Interviewer: What is the target?

Designer: It is a [ribosomal protein bS18]-alanine N-acetyltransferase from an unclassified member of the Spirochaetota, possibly just one domain of it.

Interviewer: The target sequence is: MSKNSSTMSPVIRKATADDLESICRIEQEGQGRWSRIQFADELKLNFSRVYVIEDGGAVIGFAVAWIVADEIQLNNIGIKKEFRRRGLGTLIMNKIIMHPDDAGPRKKIYLEVSAQNKPAILFYRNNGFIEMGRRKNYYDSIDAILMERELRT

The starting minibinder, 67 residues long, is: MLDLSPEEEYEEIKKVVREFLPDVTEEQLEKIAERLLKFLPGTEPLGEFHERSGEYIYVFYENVVSQ

Structure prediction before any mutation:
Amino acid sequence: MSKNSSTMSPVIRKATADDLESICRIEQEGQGRWSRIQFADELKLNFSRVYVIEDGGAVIGFAVAWIVADEIQLNNIGIKKEFRRRGLGTLIMNKIIMHPDDAGPRKKIYLEVSAQNKPAILFYRNNGFIEMGRRKNYYDSIDAILMERELRT
Amino acid sequence: MLDLSPEEEYEEIKKVVREFLPDVTEEQLEKIAERLLKFLPGTEPLGEFHERSGEYIYVFYENVVSQ
């Protein structure tokens, strides 16, 4: 029996300035660390990729990554609370990794995550990331964990 | 070397950027170095940074001067 794709039909596309309000609302449901100005600045950087997940015309997720040479840094990712745990984080991460508009294969993707953000750490582990190191007391006495995933060559 | 504080690491990165880009302004240098510090893994030795630094430096430099 087929998967029921008619229940949700997500589309991943590049963000524009019109998406900033929706991105900020989603950010506030999570860590709330990024301001609107920070997101707007990312839209101006030629090495930054800001993506949104859209379903039925509504923005339900976003990701921000830097792509430099053959490496990716995932700087932020957020899924609207009621849409979590449906594979959408994996979907947008895969779009970043496999995006066809840049030449050449990507070698590595990495990120930093608060040691106290256990749901995010589990999500990254389930997506093939491994812990590579820690910055002690990076977030006011909370460690930042550096995680990395090698990409297929 | 690997026991540098984040502030000390930033200063060492600025020195490497200046080697590649002797003529950038101090403001441009600081932007490039801040991006490099964020982009490179904190556990990576600075020596290995030198082998790849040109690729990263020029990508960030191109954005700084083209804005």

Where is the site?

Designer: It spans the target's strand residues Trp66, Val68, Glu71, Gln73 and Tyr110 and its loop residues Leu45, Asn46, Phe47, Ala69 and Asp70. The binder faces it mainly with helices 2 and 3. All structures and outcomes here are computed by a structure prediction model, not measured. Each trial swaps binder residues in the parent, the best design so far.

Interviewer: What does Glu12Leu do?

Designer: Predicted binding is reduced, and the model cannot place the binder reliably. Glu12, in helix 1, has no stable contact with the target, so the interface doesn't explain the loss.

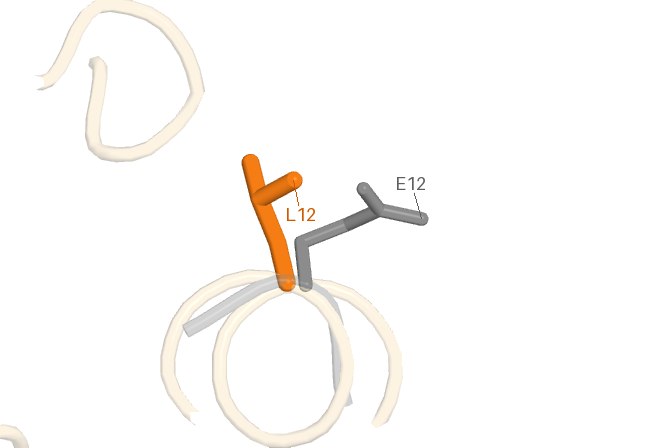
Glu12Leu on the parent's pose, with the old side chain gray and the new one orange; target residues, blue in these close-ups, are too distant to appear. In every panel, a dashed line is a polar contact in that particular model; a bond that most other predictions lack is treated as absent in the text.

Interviewer: And Leu2Met/Arg35Tyr?

Designer: By the model, this design is more likely to bind, and it becomes the parent. In helix 2, Arg35 lies against the target's Phe47 and Trp66; tyrosine keeps both and adds Leu45. A ring plausibly suits this hydrophobic patch better than a charge. Position 2 stays off the target, though neither swap is tested alone.

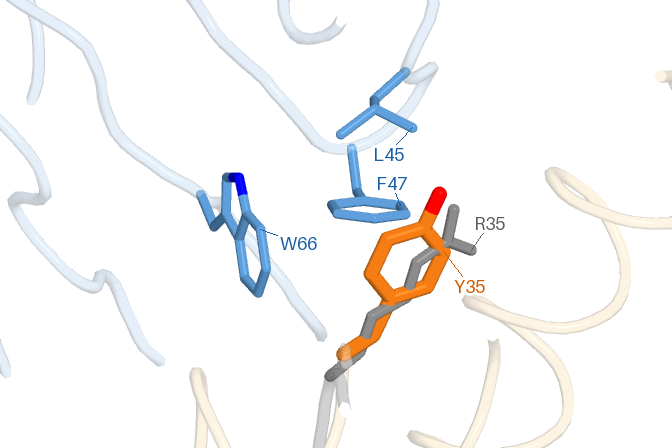
Arg35Tyr beside the target's Leu45, Phe47 and Trp66.

Interviewer: What about Tyr35Val/Leu40Ser/Phe60Met?

Designer: Predicted binding falls sharply, with no dependable pose. Two rings leave the target's Phe47, including helix 3's Phe60, which also meets Val68. Lost aromatic packing is a likely cause, but loop residue Leu40, whose backbone hydrogen-bonds to the target's Arg135, changes too.

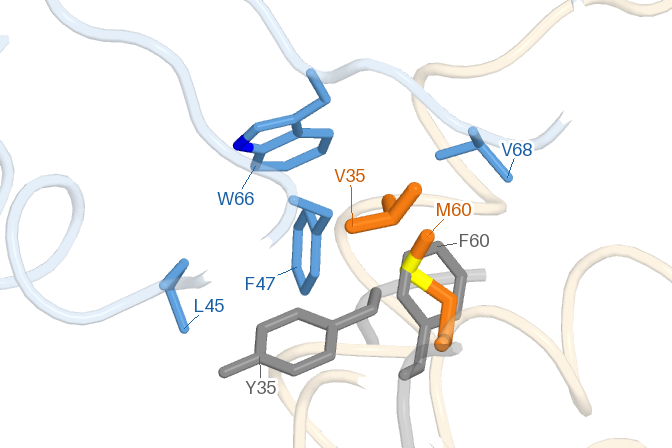
Tyr35Val and Phe60Met with the target's Leu45, Phe47, Trp66 and Val68.

Interviewer: How does Leu37Met/Lys38Arg fare?

Designer: It is far less likely to bind, by the model, and its placement is uncertain. In helix 2, Leu37 only grazes the target's Arg135, while Lys38 rests on Trp66 and makes a backbone hydrogen bond to Gln73. Arginine's broader tip may fit poorly, but either swap could be responsible.

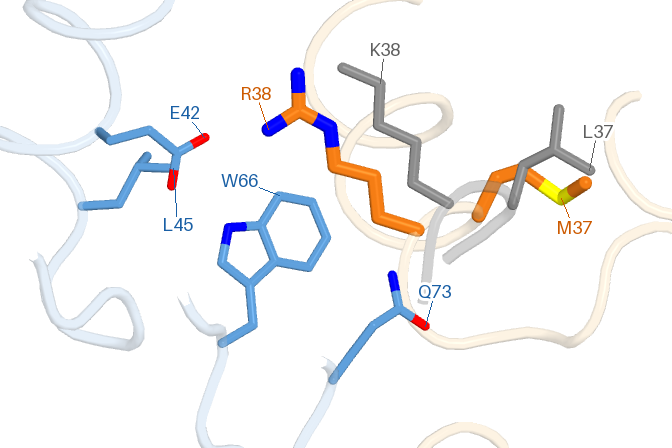
Leu37Met/Lys38Arg on the parent's pose, near the target's Leu45, Trp66 and Gln73.

Interviewer: And Val59Thr/Phe60Leu?

Designer: The model predicts much weaker binding and finds no convincing pose. Both parent residues cover the target's Phe47 and Val68 from helix 3. Threonine adds polarity and leucine removes a ring, and either could loosen that nonpolar contact.

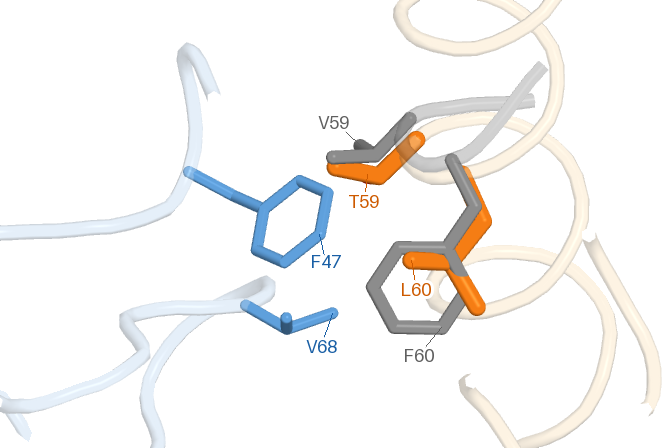
Val59Thr/Phe60Leu with the target's Phe47 and Val68.

Interviewer: What happens with Phe39Lys?

Designer: Predicted binding is greatly reduced, and no reliable complex forms. Phe39, in helix 2, nestles against the target's Trp66, Val68 and Gln73. A flexible, charged lysine probably cannot replace a flat ring there.

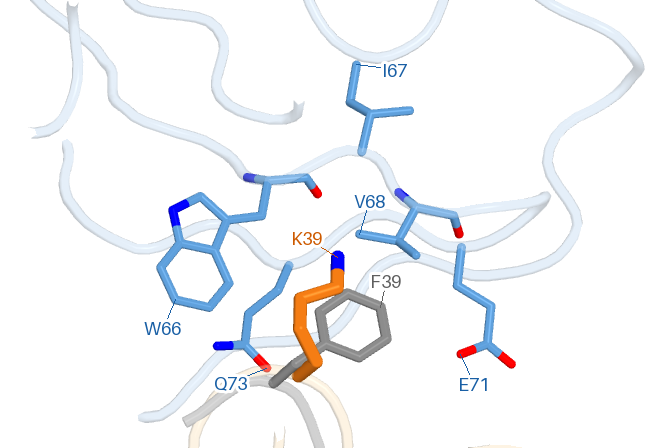
Phe39Lys on the parent's pose, near the target's Trp66, Val68, Glu71 and Gln73.

Interviewer: And Phe39Tyr/Gly42Asp/Tyr56Leu?

Designer: Binding becomes much less likely in the model, which settles on no pose. Besides altering Phe39, this puts a charge on loop residue Gly42, which brushes the target's Arg135 and Leu146. It also removes helix 3's Tyr56, which leans on the target's Val68 and hydrogen-bonds to Glu71. This trial cannot separate the three.

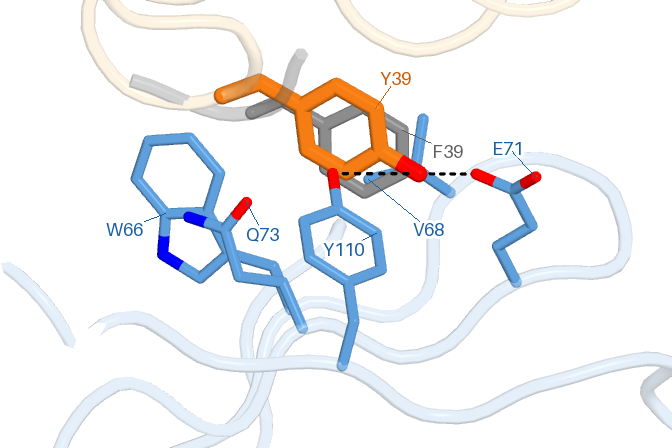
Phe39Tyr with the target's Trp66, Val68, Glu71, Gln73 and Tyr110.

Interviewer: What about Phe39Tyr alone?

Designer: Predicted binding is essentially unchanged, so the parent keeps Phe39. Tyrosine retains the packing on the target's Trp66, Val68 and Gln73, and adds a hydrogen bond to Glu71 without evident benefit. The preceding loss therefore probably involves Gly42Asp, Tyr56Leu or both.

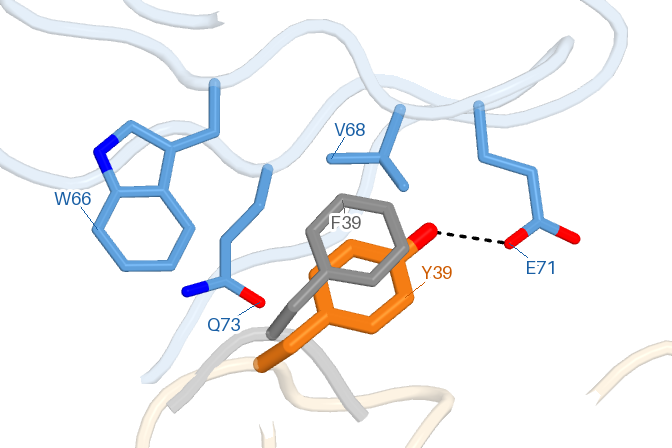
Phe39Tyr beside the target's Trp66, Val68, Glu71 and Gln73.

Interviewer: What does Asn63Gln do?

Designer: It improves predicted binding and is carried forward. Asn63, in helix 3, touches the target's Leu45, Asn46 and Phe47 and hydrogen-bonds to the Asn46 backbone. Glutamine keeps all that and also bonds to the Asn46 side chain, presumably through its longer reach. The binder's Arg52 also regains a salt bridge to the target's Asp70, and Phe60 a contact with Trp66.

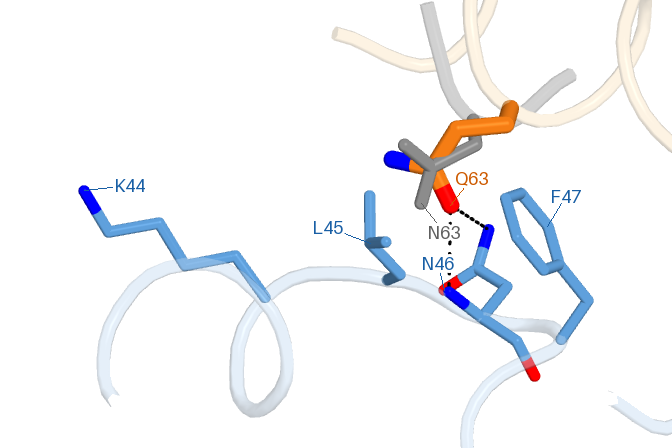
Asn63Gln with the target's Lys44, Leu45, Asn46 and Phe47.

Interviewer: And Phe60Leu by itself?

Designer: Predicted binding drops steeply, leaving no trustworthy pose. Phe60 sits against the target's Phe47, Trp66 and Val68. Leucine is hydrophobic too, so the ring's size and shape seem to matter. This swap could alone account for the Val59Thr/Phe60Leu result.

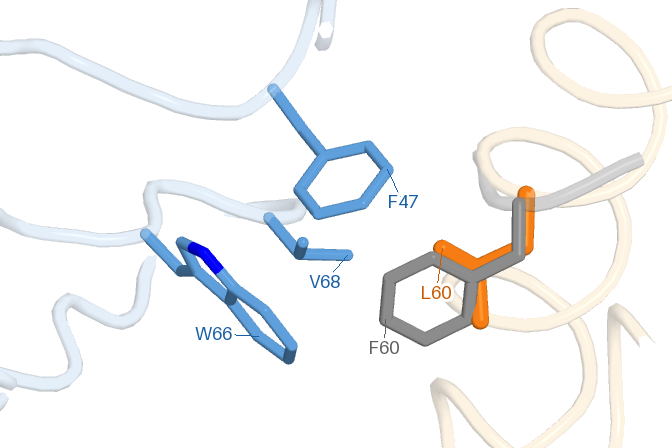
Phe60Leu with the target's Phe47, Trp66 and Val68.

Interviewer: How about Leu4Ile/Phe39Gln/Arg52Glu?

Designer: The model rates it far less likely to bind and cannot position it. Leu4, in a loop, is off the interface, but Phe39 loses its ring, which now also reaches the target's Tyr110. In helix 3, Arg52 forms salt bridges with the target's Asp70 and Glu71, which should repel glutamate. Either change could be costly.

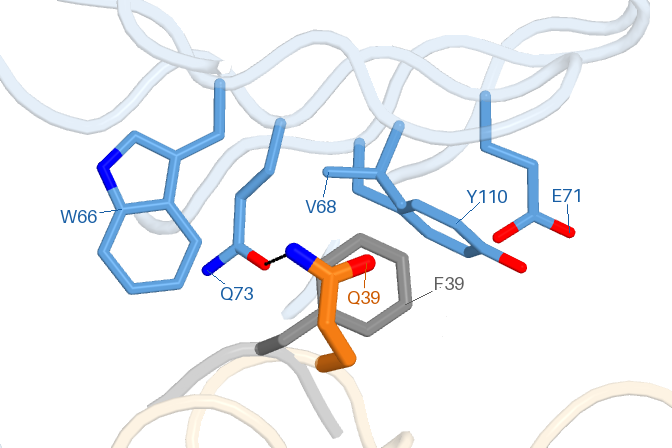
Phe39Gln with the target's Trp66, Val68, Glu71, Gln73 and Tyr110.

Interviewer: And Leu37Ile/Leu40Gly/Thr43Arg?

Designer: Predicted binding stays about level, and the parent stands. Position 37 remains clear of the target, and position 40 trades a faint contact with its Tyr110 for one with Gln73. Loop residue Thr43 has no steady partner, whereas arginine hydrogen-bonds to the target's Gln73 and lies on Tyr110. These new contacts bring no net gain.

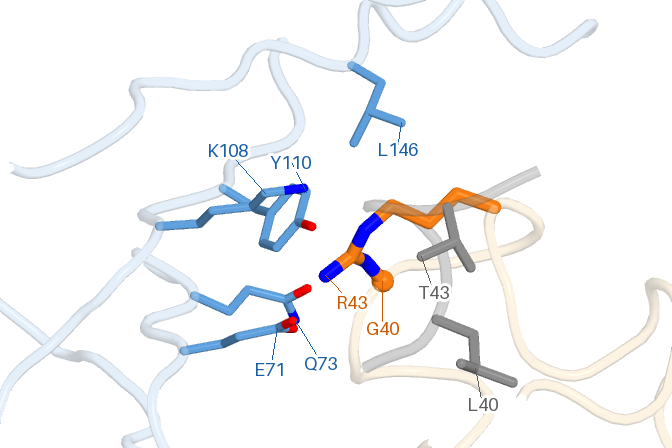
Leu40Gly and Thr43Arg near the target's Glu71, Gln73, Tyr110 and Leu146.

Interviewer: What comes of Glu9Gln/Lys38Tyr/Tyr56Lys?

Designer: A large reduction in predicted binding, with the pose unresolved. Glu9, in helix 1, is away from the target. Tyrosine may crowd the target's Trp66 where Lys38 fits, and removing Tyr56 gives up a ring on Val68 and a hydroxyl bonded to Glu71. The blame cannot be divided.

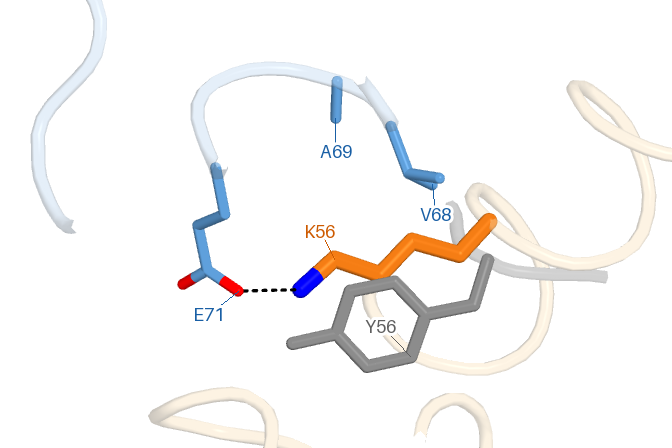
Tyr56Lys with the target's Val68, Ala69 and Glu71.

Interviewer: And Phe39Asp/Arg52Gln?

Designer: This pair is much less likely to bind, according to the model, and yields no clear pose. Aspartate replaces the ring with a negative charge near the target's Glu71, while neutral glutamine cannot keep Arg52's salt bridges. Both plausibly hurt.

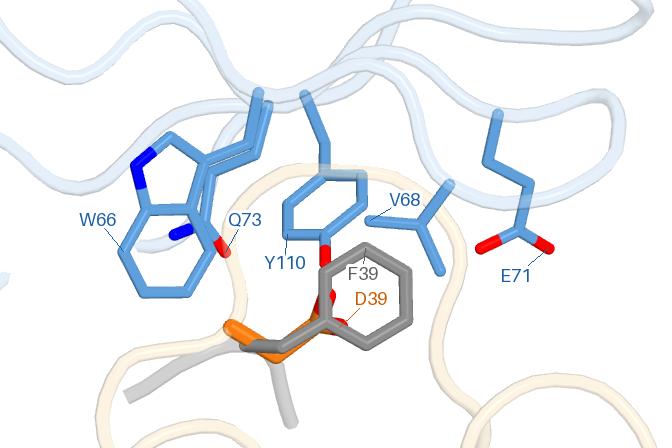
Phe39Asp on the parent's pose, near the target's Trp66, Val68, Glu71 and Tyr110.

Interviewer: What about Pro41Val/Thr43Arg/Ser53Ala?

Designer: Predicted binding is improved, making this the new parent. Loop residue Pro41 only skims the target, while valine settles against its Arg135 and Tyr138. Arg43 now forms a salt bridge with the target's Glu71, and both packs against and hydrogen-bonds to Tyr110. Position 53, in helix 3, makes no lasting contact. Since Thr43Arg also appears in a neutral trial, any benefit may depend on the accompanying swaps.

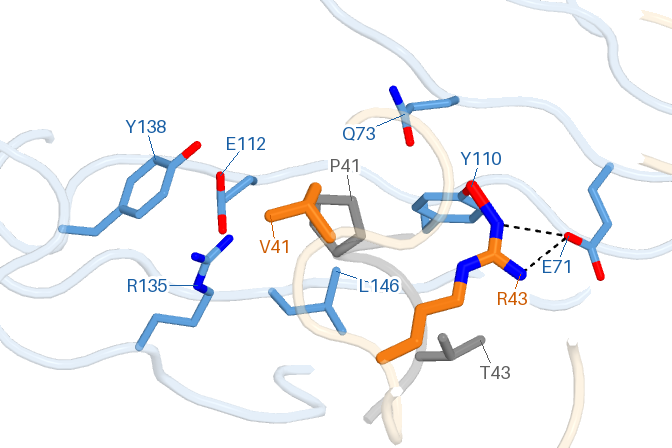
Pro41Val and Thr43Arg with the target's Glu71, Tyr110, Arg135 and Tyr138.

Interviewer: And Glu44Leu?

Designer: The model sees no real change in binding, so it isn't kept. Neither side chain at this loop position engages the target. The binder's Glu48 no longer sits near the target's like-charged Glu71, to no apparent advantage.

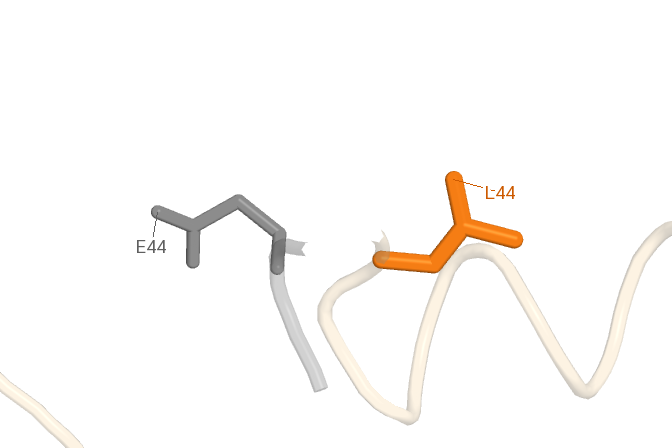
Glu44Leu, with no target residue close enough to be drawn.

Interviewer: What does Leu40Gly/Glu44Leu/Pro45Ser do?

Designer: It is more likely to bind, by the model, and all three swaps are kept. Unlike Leu40 in this parent, Gly40 lightly touches the target's Gln73 and Tyr110, while binder positions 44 and 45 stay clear. The backbone of the binder's Phe39 gains a hydrogen bond to Gln73, although Val41 leaves Arg135. A more flexible loop may seat better, but no single swap earns the credit.

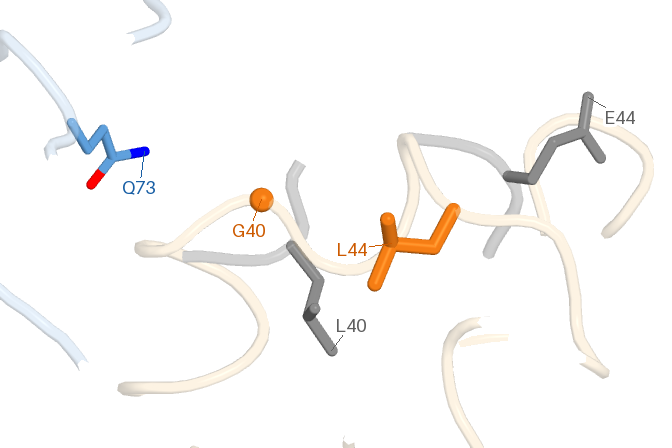
Leu40Gly and Glu44Leu with the target's Gln73.

Interviewer: Which design is best overall?

Designer: That one. It has a confidently modelled interface and is predicted to be far more likely to bind than the start. Its sequence is: MMDLSPEEEYEEIKKVVREFLPDVTEEQLEKIAEYLLKFGVGRLSLGEFHERAGEYIYVFYEQVVSQ

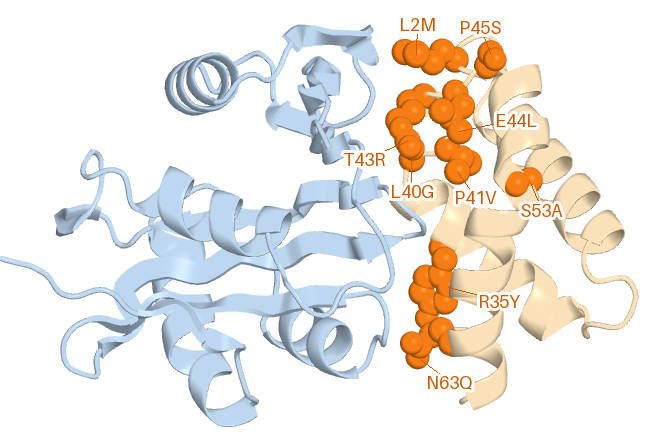
The final complex, with the target pale blue, the binder pale orange and side chains that differ from the start as orange spheres.

Interviewer: What does this target want from a binder?

Designer: The predictions favor aromatic cover for the target's Leu45, Phe47, Trp66 and Val68. The firmest evidence is for phenylalanine at binder position 60 and phenylalanine or tyrosine at 39. Tyr35, Lys38, Tyr56 and Val59 complete that packing, though they are only ever changed alongside other residues.

Around this patch, the model favors Gln63 reaching the target's Asn46, Arg52 pairing with Asp70 and Glu71, and Arg43 meeting Glu71 and Tyr110 from a loop carrying Gly40, Val41 and Ser45. The predictions argue against charge at position 39, leucine at 60 and, less certainly, losing the positive charge at 52. Even distant positions need care, as Glu12Leu reduces predicted binding from outside the interface.